# Substitutions in an antibody Fv against a DUF1659 domain-containing protein

Target, a DUF1659 domain-containing protein: MSSKLQVRVSGIDFTYSEGAISGVTLRFNVTDPLGKINSNGRVDATTEEYMTAHFSEHGIEALPRLVAKKIAERYDIGEDIDLED

Starting Fv, with heavy chain (HC) and light chain (LC) each numbered sequentially: VH: EVQLQESGPSLVKPSQTLSLTCSVTGDSVSRKHWSWIRKFPGNKLEYMGYILYDGDTYYHPSLKSRISITRDTSKNQYYLQLNSVTTEDTATYYCARFDGRYWGQGTSVTVSS VL: DIVLTQSPATLSVTPGDSVSLSCRASQSVLSLLHWYQQKSHESPRLLIKYASTRVSGIPSRFSGSGSGTDFTLSINSVETEDFGMYFCQQLVTLPITFGGGTKLEIK

Co-folded model of the target and the binder:
């Protein structure tokens, strides 16, 4: 049983410009097996960020990892998240 | 180590259905995205379609009326079905992981009377 | 559909030469472009992902550059095992498309 937070992407909204995706919003929920964190919300990602995650090796974990990265970028945690690896 | 292997007939008659299997070891069909790609005589590659970890599929528009990609997660396999084939479907067929890192060896399929 | 035009169609070189292969897109693909090598009787081999990131295990003589519509695969000091076909692939819109390929052959 994992004690780590679990991110679930509950929805994806695409913004279009000239027939192409120009922006992505990911809606998410957080499940904490320890019950210490309750979080829901949305993050915005660029088309390139979304496609990089989508085409990566991570499959089912790709978008949860992208959400975690976008959240982490808004905190000063001193560590980058590598969506490709 | 991730490995993919195509299997199926090497000869199919026109108007019949081409059915291929991709067997995956070292990775999970239910957790990743998976593709079918073919190479025609003359070295032209076509991305036929793919299946996501959740079973959703996306197909090349020119094939949409006659292609089906399915899976059996209990066998760790995914499948290509191409209906109503013609000689223009003669190609080498590849299964591949969606990120392009791992490919099967390819299976040559000839459509001929 | 995004059309990828590769040039030249055939490139004849002597081992040790340095070469550049071009891939041009009919509209911007950002940096979402992969390069593959395919030798006779083999499956495609991913060389460069996302225009410029070399895949683990690919020799350093291979490099990629470009963004938007113009992309280049460079091979410094071609070796005998490098002869074969090279394809670019765009990842930005459906259908996913490949270029027509460049054949790298011995002069």
């Amino acid at each position: 049983m994992s004690s780590k937070l679990q991110v679930r992407v509950s929805g994806i909204d695409f913004t279009y410009s000239e027939g192409a995706i120009s922006g992505v919003t990911l809606r998410f929920n957080v499940t904490d097996p320890l019950g210490k964190i309750n979080s829901n919300g949305r993050v915005d990602a660029t088309t390139e960020e979304y496609m990089t995650a989508h085409f990566s090796e991570h499959g089912i974990e790709a978008l949860p990892r992208l959400v975690a990265k976008k959240i982490a970028e808004r905190y000063d945690i001193g560590e980058d998240i590598d969506l490709e690896d | 180590e991730v490995q993919l292997q195509e299997s199926g007939p090497s000869l199919v008659k026109p108007s019949q259905t081409l059915s291929l299997t991709c067997s995956v070891t070292g990775d999970s069909v239910s957790r990743k995205h998976w593709s079918w790609i073919r190479k025609f005589p003359g070295n032209k590659l076509e991305y036929m379609g793919y299946i996501l970890y959740d079973g959703d599929t996306y197909y090349h528009p020119s094939l949409k009326s006659r292609i089906s990609i399915t899976r059996d997660t209990s066998k760790n396999q995914y499948y290509l079905q191409l209906n109503s084939v013609t000689t223009e479907d003669t190609a080498t067929y590849y299964c591949a992981r969606f990120d392009g890192r791992y490919w099967g060896q390819g299976t040559s399929v000839t459509v001929s009377s | 559909d995004i059309v990828l035009t590769q040039s030249p169609a055939t490139l004849s070189v002597t081992p040790g030469d340095s070469v550049s292969l071009s891939c041009r897109a009919s509209q911007s693909v950002l940096s979402l472009l992969h390069w593959y090598q395919q030798k006779s009787h083999e499956s495609p081999r991913l060389l460069i992902k996302y225009a410029s990131t070399r895949v683990s295990g690919i020799p350093s003589r291979f490099s990629g550059s470009g963004s938007g519509t113009d992309f280049t695969l460079s091979i410094n000091s071609v070796e005998t095992e490098d002869f074969g076909m090279y394809f670019c692939q765009q990842l930005v819109t459906l259908p996913i498309t490949f270029g027509g390929g460049t054949k790298l052959e011995i002069k």

All structures are computer models, and all effects on binding are predicted from them rather than measured.

(1) The binder carrying HC Arg31→Lys and HC Tyr53→Glu is predicted to fall far short of the starting design, which remains the incumbent. HC Arg31 in CDR-H1 forms a salt bridge with target Glu61 and a backbone hydrogen bond with target Ile60, and both it and HC Tyr53 in CDR-H2 rest against that isoleucine. The variant cannot be placed reliably on the target. Lysine keeps the charge, whereas glutamate seems a poor partner for a hydrophobic side chain, but neither substitution is tested alone.

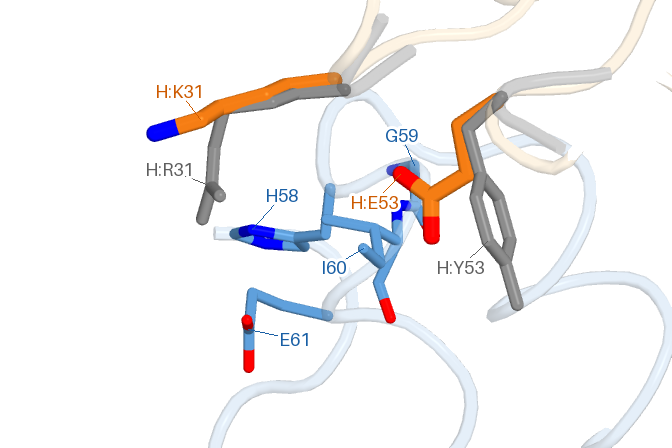
HC Arg31→Lys and HC Tyr53→Glu overlaid on the incumbent's pose, with old side chains gray, new ones orange, and target His58, Gly59, Ile60 and Glu61 blue. Here and below, any dashes link polar atoms that lie close in one sampled model; the description keeps to bonds found in a majority of the models.

(2) The prediction for HC Arg97→Asp is much poorer binding. This CDR-H3 arginine forms a salt bridge with target Glu57, and no dependable binding mode emerges with aspartate. Reversing the charge probably turns an attraction into a repulsion.

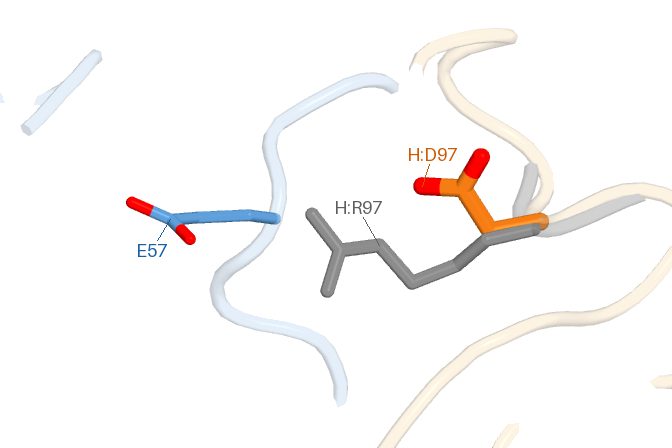
HC Arg97→Asp overlaid on the incumbent's pose beside target Glu57.

(3) LC Leu30→Ile, LC Ser31→Ile and LC Leu91→Pro leave the Fv a far weaker predicted binder. In CDR-L1, LC Leu30 lies against target Thr47 and Glu48, and LC Ser31 grazes the latter. In CDR-L3, LC Leu91 meets target Phe55. The variant's placement is uncertain. Proline may distort its loop and the β-branched isoleucines may fit poorly, but these effects cannot be separated.

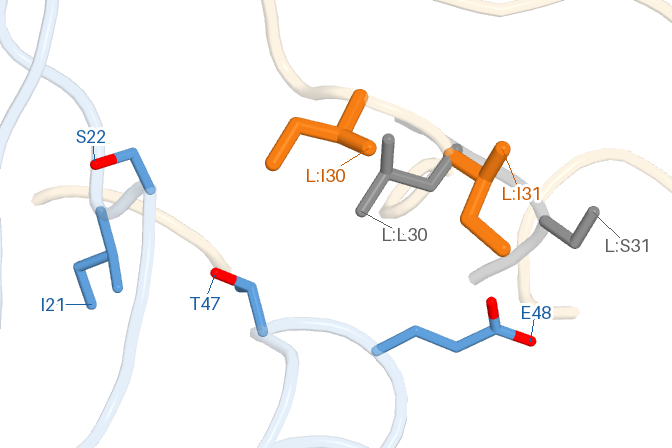
LC Leu30→Ile and LC Ser31→Ile with target Ile21, Ser22, Thr47 and Glu48.

(4) LC Tyr50→Arg, when placed in the incumbent, leaves predicted binding about where it was. The CDR-L2 tyrosine lies against target Thr52 and hydrogen bonds to its backbone. Arginine keeps the packing without the bond, suggesting that the bond is dispensable. Tyrosine is retained.

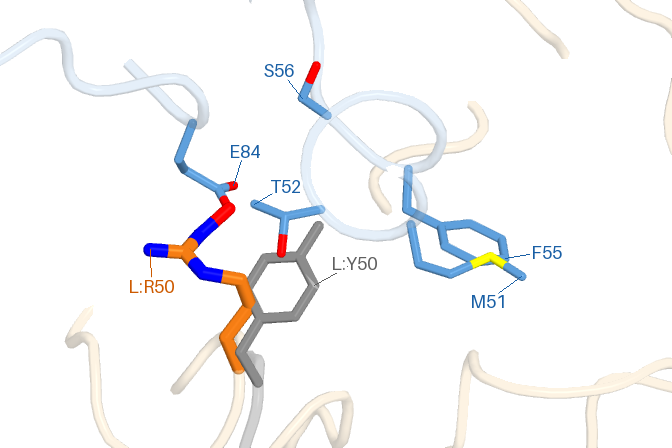
LC Tyr50→Arg with target Met51, Thr52, Phe55, Ser56 and Glu84.

(5) The binder carrying HC His33→Asn is predicted to outperform the incumbent and replaces it. The CDR-H1 histidine sits against target Gly59, whereas asparagine only brushes target His54 and Gly59. A smaller polar side chain may fit more easily beside the target loop, although the contacts alone do not explain the gain.

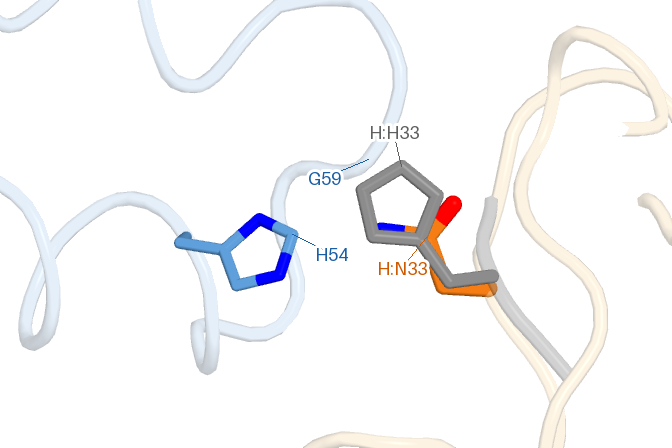
HC His33→Asn with target His54 and Gly59.

(6) For HC Lys32→Arg, HC Phe98→Tyr and LC Leu30→Ala, the computed result is much poorer binding. HC Lys32 in CDR-H1 lies along target Glu57 and His58 and hydrogen bonds to the glutamate's backbone. HC Phe98 in CDR-H3 contacts target His54 and Phe55, while LC Leu30 covers target Thr47 and Glu48. The new contacts cannot be assigned with confidence. Crowding by the larger HC residues and lost packing at the alanine are both plausible causes.

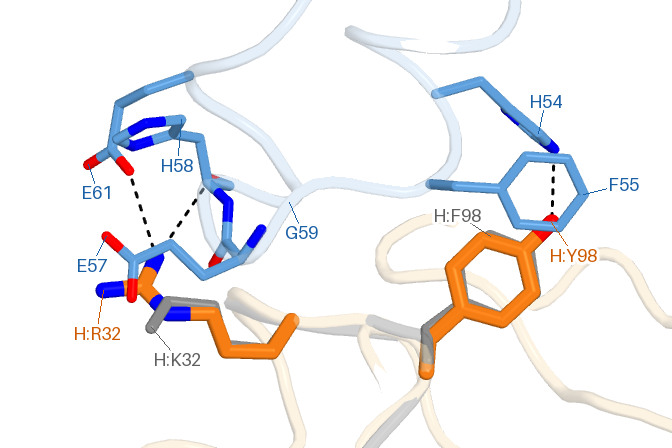
HC Lys32→Arg and HC Phe98→Tyr with target residues including His54, Phe55, Glu57 and His58.

(7) HC Asn33→Lys and HC Arg97→Gly make the Fv a far weaker binder in the model. Lysine puts a long, charged side chain where asparagine only skims target His54 and Gly59, and glycine cannot form the salt bridge to target Glu57. No reliable complex results. The loss agrees with design 2 on the value of HC Arg97, though the lysine may contribute.

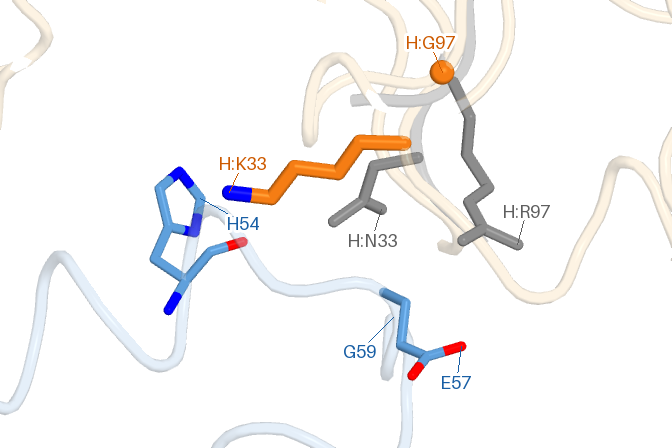
HC Asn33→Lys and HC Arg97→Gly overlaid on the incumbent's pose with target His54, Glu57 and Gly59.

(8) LC Ile96→Leu, introduced into the incumbent, leaves expected binding essentially unchanged. Both isomers contact target Phe55 from CDR-L3, so the ring appears to accept either aliphatic shape. Isoleucine stays.

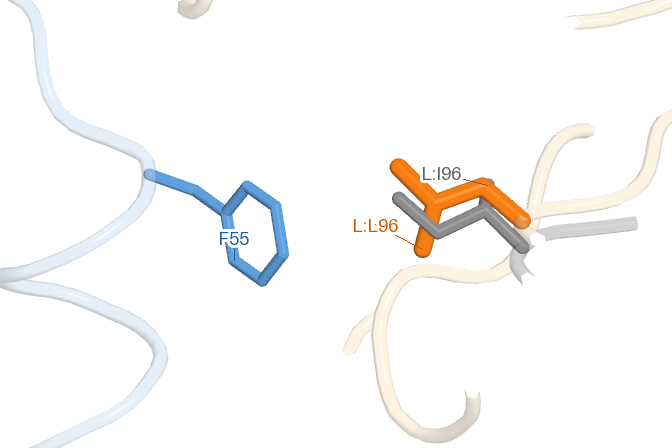
LC Ile96→Leu with target Phe55.

(9) The design carrying HC Asp99→Arg is predicted to underperform the incumbent by a wide margin. The CDR-H3 aspartate fits against target Ser56 and Glu57, and the arginine variant has no well-defined placement. A positive charge might seem suited to the nearby glutamate, but the position may lack room for so long a side chain.

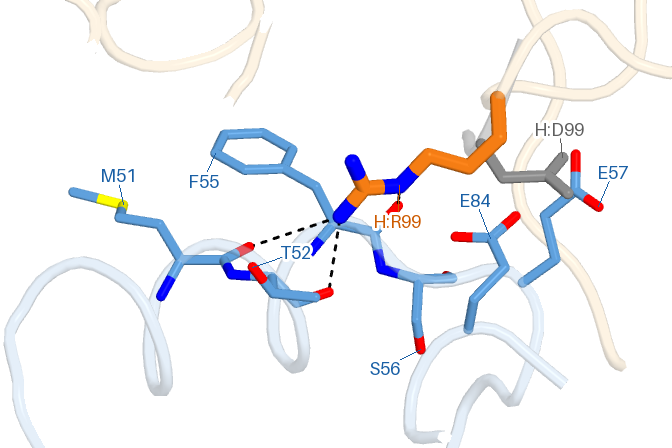
HC Asp99→Arg with target residues including Phe55, Ser56 and Glu57.

(10) The prediction for HC Lys32→Ser with LC Leu32→Pro is much weaker binding. HC Lys32 contacts target Glu57 and His58, and LC Leu32 in CDR-L1 rests on target Glu48 and Met51. How the variant would sit is unclear. Serine gives up reach and positive charge near an acidic residue, while proline may reshape its loop, and either could account for the loss.

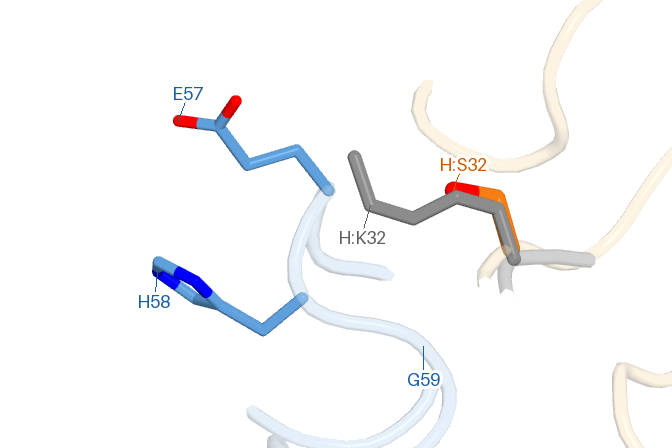
HC Lys32→Ser overlaid on the incumbent's pose with target Glu57, His58 and Gly59.

(11) HC Phe98→Gln, LC Leu30→Phe and LC Ser31→Arg leave the Fv a stronger predicted binder, and all three are carried forward. HC Gln98 keeps the contact with target Phe55 but not His54, and LC Phe30 keeps target Glu48 but not Thr47. LC Ser31 hydrogen bonds to target Glu48 in the incumbent, whereas arginine hardly reaches it. Elsewhere, HC Lys32 loses its bond to the target backbone, while HC Tyr50 in CDR-H2 gains a hydrogen bond to target His54 and packing against His54 and Phe55. This newly engaged tyrosine may outweigh the losses, but no single substitution can be credited.

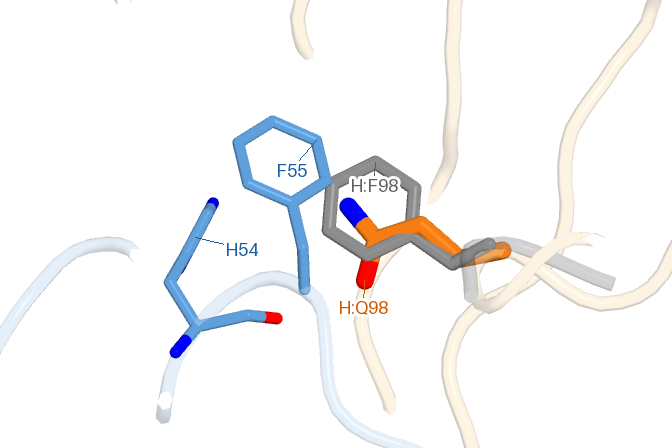
HC Phe98→Gln with target His54 and Phe55.

(12) HC Tyr50→Gln, when placed in the incumbent, shifts predicted binding unfavorably. Glutamine makes only glancing contact with target His54 and Phe55 and lacks the tyrosine's hydrogen bond. A new bond from HC Asn33 to the backbone of target His54 does not make up the difference, suggesting that these two target rings favor an aromatic partner here.

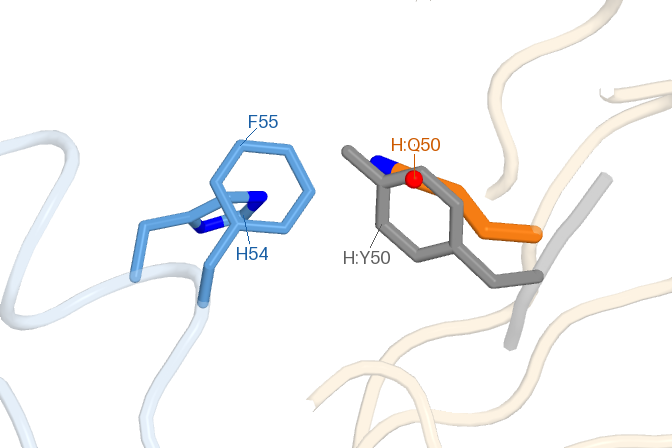
HC Tyr50→Gln with target His54 and Phe55.

(13) The binder carrying LC Val92→Ser and LC Thr93→Gln outperforms the incumbent in predicted binding and succeeds it. In CDR-L3, LC Val92 grazes target Met51, and serine is similarly peripheral at target Thr47 and Met51. LC Thr93 has no consistent contact, but the longer glutamine reaches target Ala20 on a strand. HC Gln98 also gains a hydrogen bond to target His54. Both new contacts may help, though the substitutions are only assessed together.

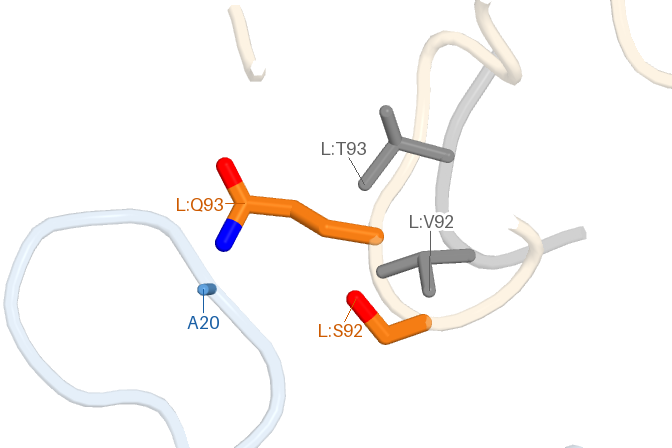
LC Val92→Ser and LC Thr93→Gln with target Ala20.

(14) For HC Tyr53→Ile with LC Arg31→Lys, the modelled outcome is far poorer binding. HC Tyr53 covers target Gly59 and Ile60, whereas LC Arg31 only skirts target Glu48. The variant yields no trustworthy arrangement. Loss of the broad ring seems a likelier cause than the exchange of basic residues, but it is not isolated.

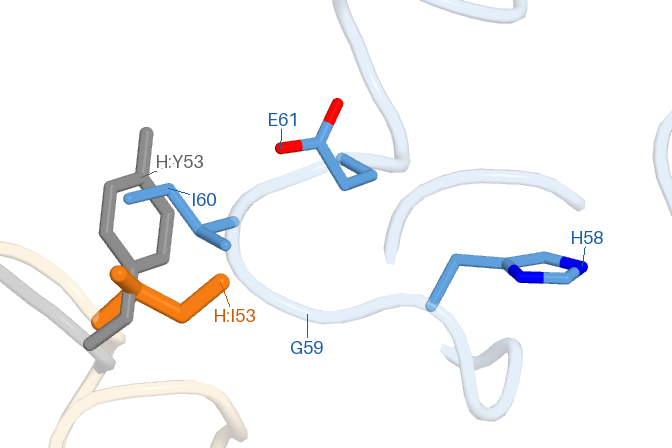
HC Tyr53→Ile overlaid on the incumbent's pose with target His58, Gly59, Ile60 and Glu61.

(15) LC Phe30→Met leaves the Fv about as good a predicted binder. Methionine lies against target Glu48 as phenylalanine does, and HC Lys32 regains its hydrogen bond to the backbone of target Glu57. A ring appears unnecessary at this position, although the incumbent keeps phenylalanine.

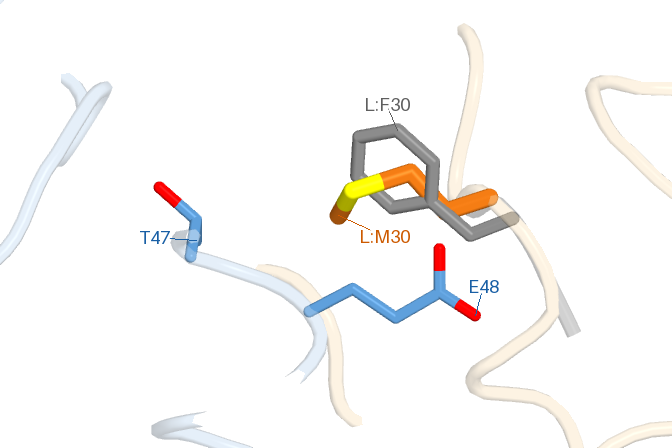
LC Phe30→Met with target Thr47 and Glu48.

(16) HC Tyr50→Leu, HC Tyr53→Val and LC Arg31→Asn, introduced into the incumbent, sharply reduce predicted binding. HC Tyr50 engages target His54 and Phe55, HC Tyr53 covers target Gly59 and Ile60, and LC Arg31 lightly touches target Glu48. The variant's binding mode is unresolved. Removing both rings probably costs packing and a hydrogen bond, in line with designs 12 and 14, though the lost charge may also matter.

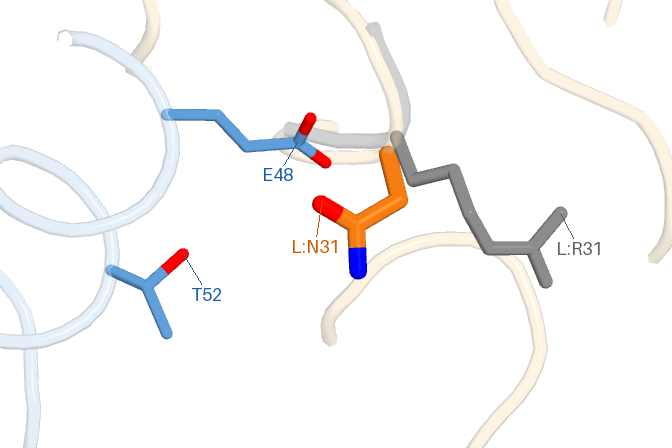
LC Arg31→Asn overlaid on the incumbent's pose with target Glu48 and Thr52.

The best design overall is design 13: VH: EVQLQESGPSLVKPSQTLSLTCSVTGDSVSRKNWSWIRKFPGNKLEYMGYILYDGDTYYHPSLKSRISITRDTSKNQYYLQLNSVTTEDTATYYCARQDGRYWGQGTSVTVSS VL: DIVLTQSPATLSVTPGDSVSLSCRASQSVFRLLHWYQQKSHESPRLLIKYASTRVSGIPSRFSGSGSGTDFTLSINSVETEDFGMYFCQQLSQLPITFGGGTKLEIK

It carries HC His33→Asn, HC Phe98→Gln, LC Leu30→Phe, LC Ser31→Arg, LC Val92→Ser and LC Thr93→Gln. It is predicted to bind far better than the starting Fv, and its interface is modelled with moderate confidence.

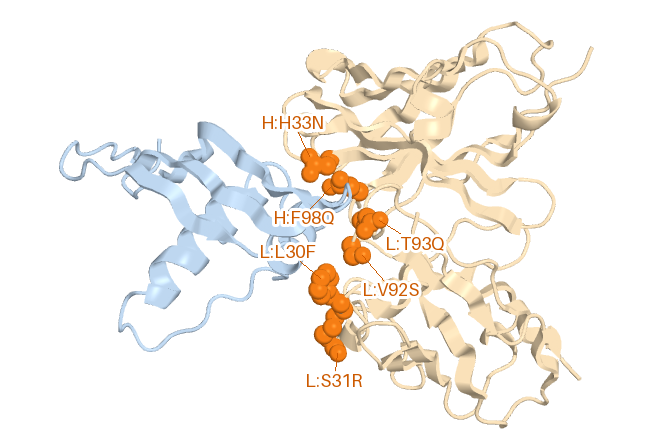
The whole final complex, with the target pale blue, the binder pale orange and side chains that differ from the start as orange spheres.

Against this target, the predictions favor a binder that surrounds the helical residues His54 and Phe55 and holds the adjoining loop. Target His54 takes hydrogen bonds from HC Tyr50 and HC Gln98 and packing from HC Leu52. Target Phe55 sits among that tyrosine and glutamine and the aliphatic LC Leu91 and LC Ile96, where leucine serves about as well. Along the loop, the clearest preferences are HC Arg97, paired with target Glu57, and the short HC Asp99 over arginine, despite its like charge near that glutamate. Asparagine is preferred to histidine at HC position 33.

Combined substitutions give less direct support for keeping HC Arg31 by target Glu61, HC Lys32 by target Glu57, an aromatic HC Tyr53 over target Gly59 and Ile60, and a hydrophobic LC Leu32 on target Met51. They also favor a glutamine at LC position 93 that reaches target Ala20. There is more latitude at LC position 30, which accepts phenylalanine or methionine, and at LC position 50, which accepts tyrosine or arginine. The predictions disfavor charge reversal at HC positions 97 and 99 and loss of the ring at HC position 50. More tentatively, they disfavor loss of the ring at HC position 53 and proline at LC positions 32 and 91.